Q: How does a binder grip a site where exposed backbone and polar side chains, which need hydrogen-bond partners once water is displaced, lie among hydrophobic groups? The target is the disulfide bond formation protein DsbA, and the design is a 78-residue minibinder.

Target sequence: MIKLLTLPDPGHDHVSGSTNGSSKLLEYGDYECPFCADTQPIVKEIQRRLGDDLLFAFRHFPLINIHPHSEHAAEAAEAAGAQENFWGMHNLLFENQRALEDEDLVAYAGELGLDGTRLIGEVTSSVYALRIREDFKSGVRGGVNGTPTLFINGERYDGARDLKHLLDALTTK

Starting binder: QESDEPLTDEELETLAEWLREHFGDQYEEILEEIRELGFNRRGAAEFQALYYLYQEDESGTYSDAFDEFLDRFEEENQ

Predicted structure:
């Protein structure tokens, strides 16, 4: 039961890579968490190295009680996903953690060629709040109690998050 | 573990504002209890999870959710 909840699910998650990939990586993260931002370039290198052998998903775990912009950032990622570019926004948000005000979110939508007026209207109306809360609750049920939390092939990964250790964990049977 | 890392001063300030907004008159007592337990990122995440659960349970109160959180947090950090 819990292992099934901690695998990327293309029917629910925004996924990157191949659904037939032998390696599965699920990240619960928060766009305002510096440890998540430290992890992002490492995940990008893993994606480059593993290519179609990796299925990667990111789920929202915004710590709204300590991060004032985290929920709106998560909403912006979902709103961008509704305009077919979740990953473009996802990357910009982590690359710009000190600039997550609503005005910044609109600017990122413009950089991505998206409809910024639609995006910010959805963010300020909390259109994706239930989806984001569902991601958060799924994390809690899977044992997530901080960010980033990684699940490798359905199992929580608590080892070192450098490239070597993560690649070894992803490719070890 | 990053979940065991202490909160930054900025994160603590946000938490204090959040507590004031959601717990009103109990804010200072709650914040003092959190400081005595050595509140960290894991504590913040677990408290948010409990807060959501008790918001959905209309029979409970924020005080009840906070008491349950403190008991669980103490048990895990003994």
């Amino acid at each position: 039961m819990i292992k099934l909840l901690t695998l990327p699910d293309p029917g629910h998650d925004h996924v990157s890579g191949s659904t037939n990939g032998s390696s599965k990586l699920l990240e619960y993260g928060d766009y305002e968490c510096p440890f998540c931002a430290d992890t992002q370039p490492i995940v990008k290198e893993i994606q480059r190295r593993l290519g179609d052998d990796l299925l990667f998903a990111f789920r929202h775990f915004p710590l709204i009680n300590i991060h004032p912009h985290s929920e709106h950032a998560a909403e912006a990622a979902e709103a961008a996903g509704a305009q077919e570019n979740f990953w473009g926004m996802h990357n910009l948000l982590f690359e710009n953690q000190r600039a997550l005000e609503d005005e910044d979110l609109v600017a990122y939508a413009g950089e991505l060629g998206l409809d910024g007026t639609r995006l910010i209207g959805e963010v300020t109306s909390s259109v994706y709040a239930l989806r984001i809360r569902e991601d958060f609750k799924s994390g809690v049920r899977g044992g997530v109690n901080g960010t980033p939390t990684l699940f490798i092939n359905g199992e929580r990964y608590d080892g070192a998050r450098d490239l070597k250790h993560l690649l070894d964990a992803l490719t070890t049977k | 573990q990053e979940s065991d890392e202490p909160l930054t001063d900025e994160e603590l300030e946000t938490l204090a504002e959040w507590l004031r907004e959601h717990f009103g008159d109990q804010y200072e007592e709650i914040l003092e209890e959190i400081r005595e337990l050595g509140f960290n990122r894991r504590g913040a995440a677990e408290f948010q999870a409990l807060y959501y659960l008790y918001q959905e349970d209309e029979s409970g109160t924020y005080s009840d959710a906070f008491d349950e959180f403190l008991d669980r947090f103490e048990e895990e950090n003994q």

A: It has to match both kinds of chemistry. Binder helices 1 and 3 meet the target's F61–P68 loop, and helix 3 also reaches target N145 and the helix bearing F136 and V140. All structures and binding effects here are computed, and would take experiments to confirm.

Q: The starting binder is our incumbent. Its Q48, in helix 3, hydrogen-bonds to the backbone of target P62 and I64 and touches L63 and F136. Does the Q48E mutant lose or gain affinity?

A: Neither, as predicted. Glutamate bonds to the backbone of target I64 and N65 instead, while binder Y52 loses target R133. A similarly shaped polar group can apparently find alternative partners. The incumbent stays.

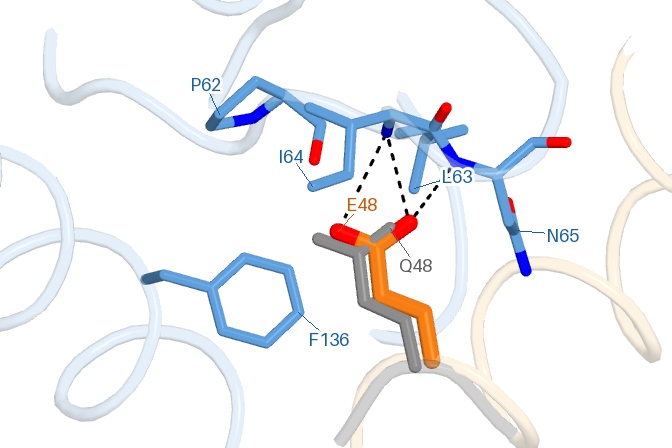
Q48E beside target P62–N65 and F136, with the old side chain gray, the new one orange and target residues blue. Each close-up shows one of several predicted models, with close polar atoms joined by dashes; some don't hold up in repeat predictions, and the text doesn't count them.

Q: Binder A49, also in helix 3, rests against target F136 and V140. Is Q48E/A49E a help, a hindrance or neither?

A: A predicted hindrance. E48 bonds as it does alone, while E49 keeps only V140. Since Q48E alone is neutral, the likely cost is putting a charge against a hydrophobic patch, next to another carboxylate.

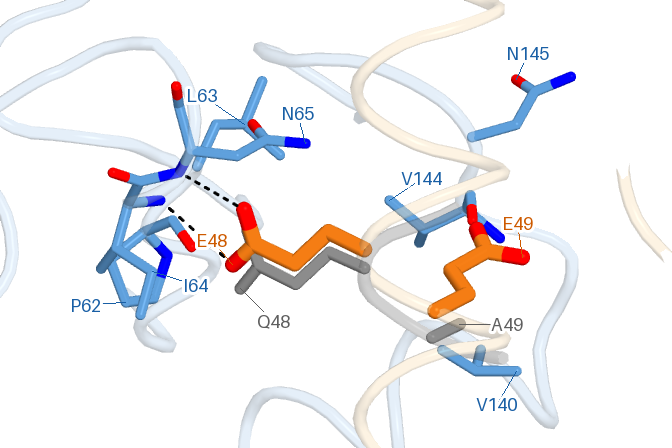
Q48E/A49E with target P62–N65, V140 and N145.

Q: In helix 1, E11 touches target I66 and hydrogen-bonds to H67, and W18 lies against target N65. Does E11K/W18N strengthen the binder's hold?

A: No, predicted binding gets far weaker, and the mutant cannot be placed reliably. Reversing a charge or removing a large aromatic ring could be responsible, but their effects are not separated.

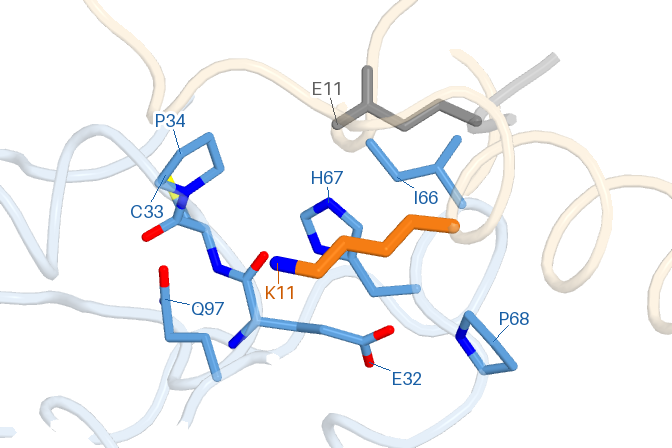
E11K, overlaid on the incumbent's pose, with target I66, H67 and P68.

Q: L15 in helix 1 contacts target N65, including through a hydrogen bond between backbones, and Q55 in helix 3 grazes target R133. What does L15P/Q55E do to binding?

A: It greatly weakens modelled binding, leaving no trustworthy arrangement to inspect. Proline lacks an amide hydrogen and may distort helix 1, although Q55E could contribute.

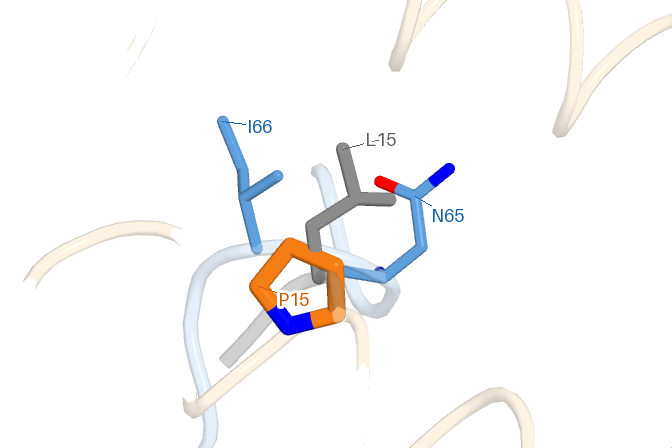
L15P with target N65 and I66.

Q: Back at binder Q48, with its bonds to the target loop's backbone, does Q48I lose or gain affinity?

A: It is predicted to lose a great deal, and its placement becomes uncertain. Isoleucine's branched hydrocarbon side chain cannot hydrogen-bond, so it probably leaves that backbone without a partner.

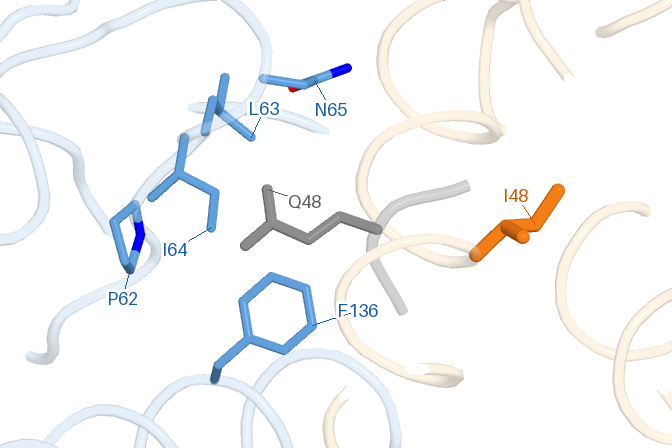
Q48I with target P62–N65 and F136.

Q: R41 in helix 3 leans on target F35. What is your verdict on R41Q?

A: A large help in the prediction, and this mutant becomes the incumbent. Q41 settles against target L63 and G146 and hydrogen-bonds to the T147 backbone. Binder Q48 loses target L63, and binder A49 loses target F136, but the shorter, neutral amide seems to fit well enough to outweigh that.

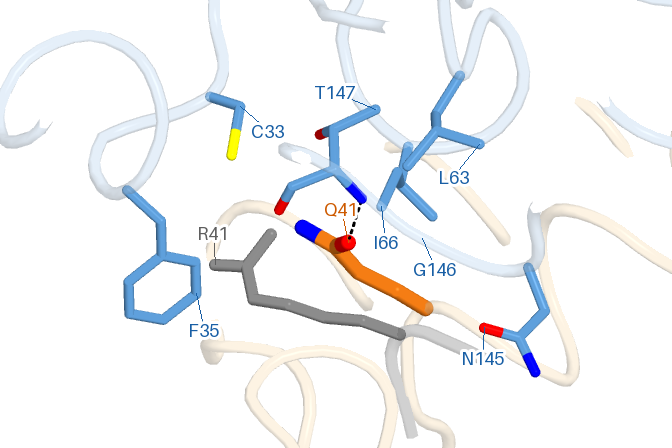
R41Q with target F35, L63, G146 and T147.

Q: With binder Q41 now against target L63, G146 and T147, does Q41K tighten the hold?

A: No, computed binding gets weaker. Lysine gives up those contacts and only brushes target I66 and N145. Among other shifts, binder E10 loses a salt bridge to target R98. Like arginine, lysine appears less suited to this spot than a neutral amide.

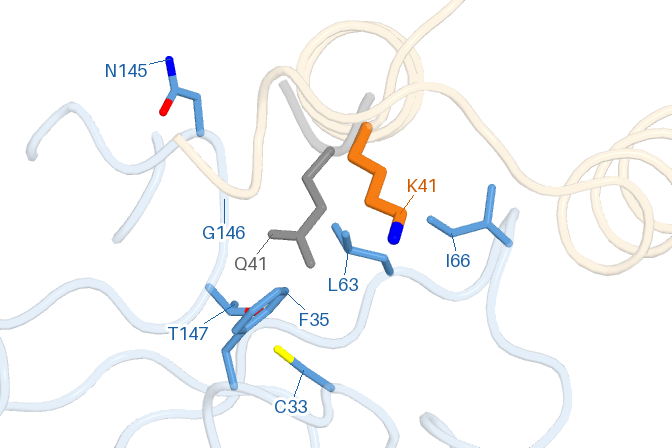
Q41K with target L63, I66 and N145–T147.

Q: Binder E2, in the opening loop, touches target F35 and forms a salt bridge with R161. Binder E11 meets target I66 and bonds to H67. What does E2N/E11D do?

A: Nothing notable; predicted binding holds steady, and neither substitution is kept. N2 retains F35 and D11 retains I66, while binder E5 picks up F35. The links to R161 and H67 vanish, suggesting that they are dispensable.

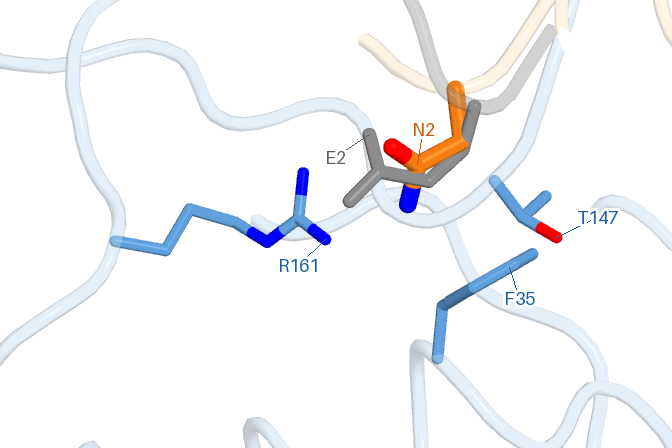
E2N with target F35, T147 and R161.

Q: L7 in the opening loop and A44 in helix 3 both touch target I66, and the A44 backbone bonds to target N65. Does affinity rise or fall with L7R/A44K?

A: It is expected to fall sharply, with no dependable binding geometry. Long, charged side chains may crowd the hydrophobic I66, but neither substitution can be blamed individually.

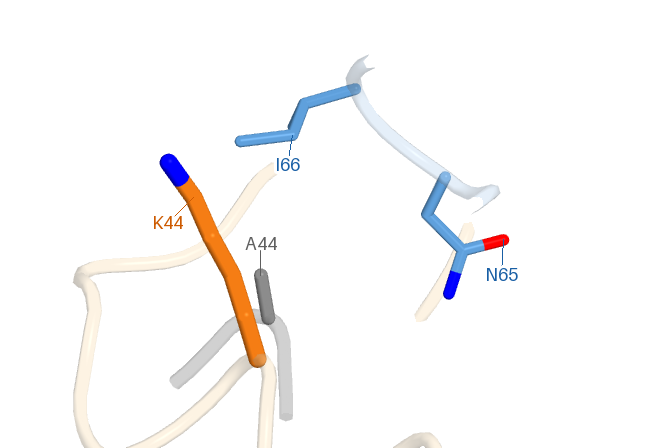
A44K with target N65 and I66.

Q: T14 in helix 1 sits against target I66, H67 and P68. Does T14N help or hinder?

A: Neither, really, in the model, so the incumbent stands. Asparagine keeps I66 and P68, adds a hydrogen bond to the I66 backbone and loses H67, plausibly an even trade.

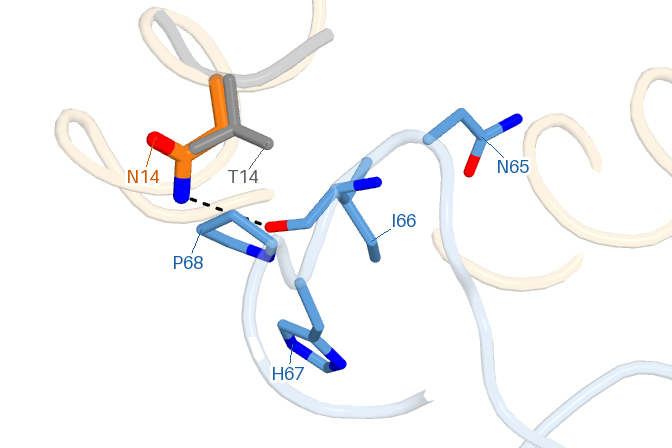
T14N with target N65–P68.

Q: Binder E33 in helix 2 and S59 in a loop have no lasting contact with the target. Does E33R/S59G strengthen the hold?

A: Yes, it strengthens predicted binding, and both substitutions join R41Q in the incumbent. Neither new residue engages the target steadily. Elsewhere, binder E46 gains a hydrogen bond to target N145, and binder Q48 regains target L63. An indirect effect on the fold is possible, but the contacts do not establish the cause or which substitution matters.

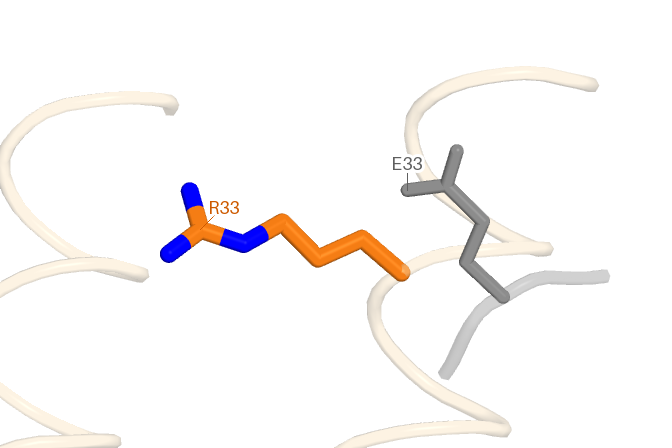
E33R, with no target residue near enough to be drawn.

Q: Binder Q48 still bonds to the backbone of target P62 and I64, beside L63 and F136. What does Q48A do to binding?

A: It weakens computed binding severely. Alanine only skims target N65 and F136, and binder T14, Q41 and E46 lose interactions too. A methyl group can neither reach nor bond to the loop, and the wider losses suggest that Q48 helps seat the whole interface.

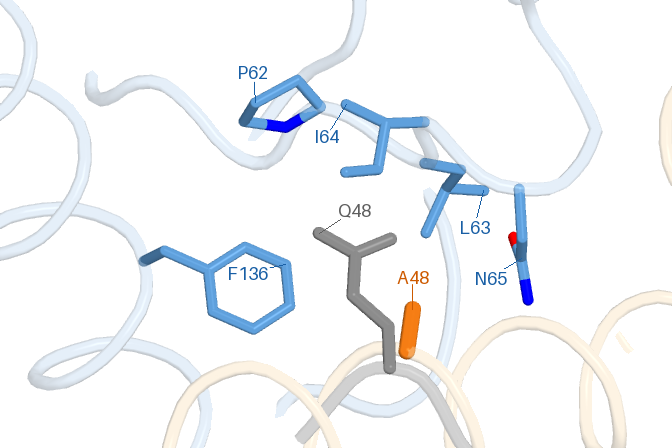
Q48A with target P62–N65 and F136.

Q: In this incumbent, T14 still touches target I66, H67 and P68. Does T14N lose or gain affinity here?

A: Neither gain nor loss is predicted, so threonine stays. Asparagine again trades H67 for a bond to the I66 backbone. Target N145 gains a backbone hydrogen bond with binder R42 and loses its bond to binder E46, so the exchanges may cancel.

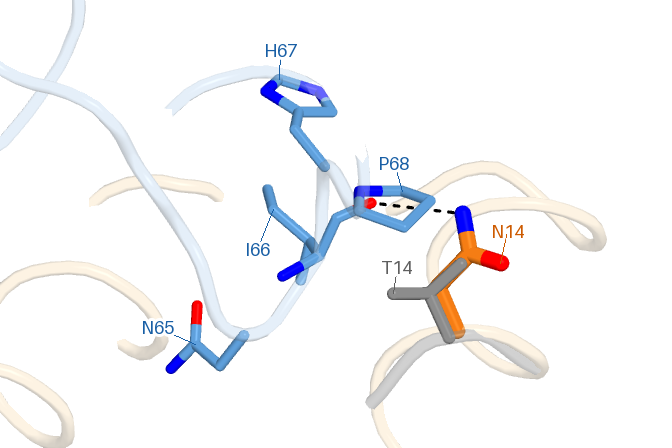
T14N alongside target N65, I66, H67 and P68.

Q: E5 in the opening loop only brushes target F35, while A45 in helix 3 nestles against target F61 and N145. How do you judge E5V/A45V?

A: As a hindrance to predicted binding. V5 has no stable target contact, V45 keeps alanine's partners, and target N145 again swaps its bond from binder E46 to R42. That swap also occurs with the neutral T14N, so it explains little. Valine may be too bulky at position 45, but that substitution is not isolated.

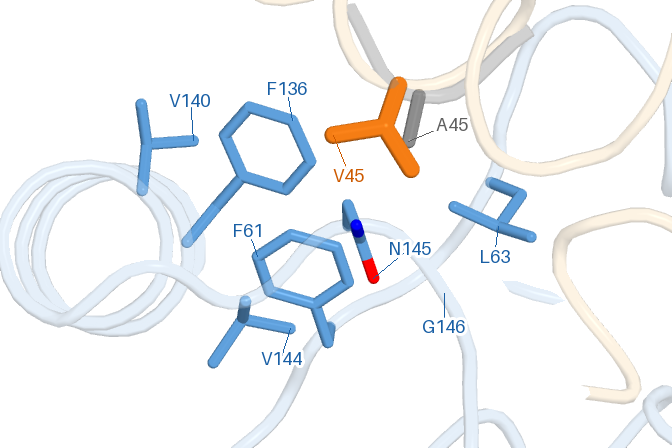
A45V with target F61, L63, V140 and N145.

Q: Binder E2 touches target F35 and pairs with R161. Does E2P make the hold stronger?

A: No, modelled binding stays roughly where it is, and E2 remains. Proline lies against target F35, P148 and R161. Binder E5 gains target F35, while binder Q41 loses target G146. The ring's contacts may replace a salt bridge that contributes little anyway.

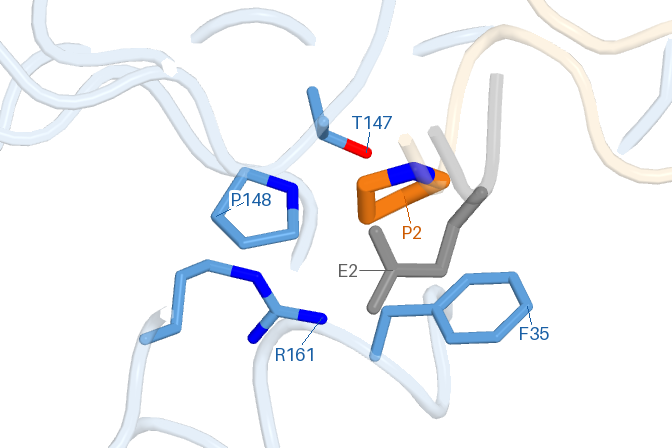
E2P with target F35, P148 and R161.

Q: Which design comes out best overall?

A: The one carrying E33R/R41Q/S59G, which has a confidently modelled interface and is predicted to bind far better than the start.

Final binder: QESDEPLTDEELETLAEWLREHFGDQYEEILERIRELGFNQRGAAEFQALYYLYQEDEGGTYSDAFDEFLDRFEEENQ

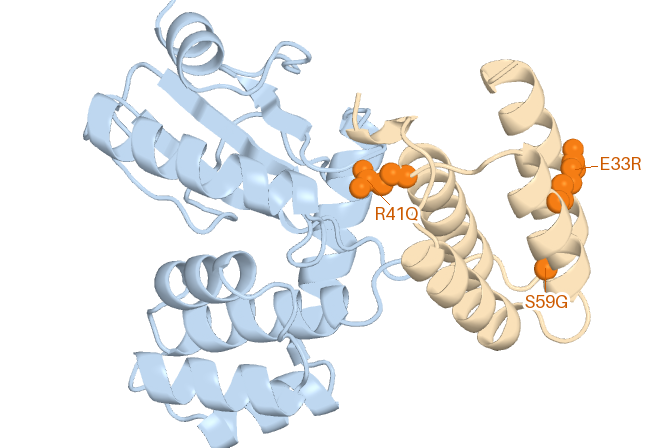
The whole final complex, with the target pale blue, the binder pale orange and the side chains changed by E33R/R41Q/S59G as orange spheres.

Q: So what does this target want from a binder?

A: The predictions favor polar side chains on helix 3 that reach the target's exposed backbone. At binder position 41, glutamine bonds to target T147 and outperforms arginine and lysine. At position 48, glutamine bonds to target P62 and I64; glutamate is tolerated, whereas isoleucine and alanine are very costly. Away from the interface, binder R33 and G59 are favored as a pair, for unclear reasons.

On the less direct evidence of paired substitutions, the predictions also favor alanine at binder positions 44, 45 and 49, and keeping binder L7, L15 and W18 against target N65 and I66. Binder positions 2 and 14 allow some latitude. The changes to avoid appear to be charge against target I66 or the F136/V140 patch, extra bulk where helix 3 lies close to the target, and proline within helix 1.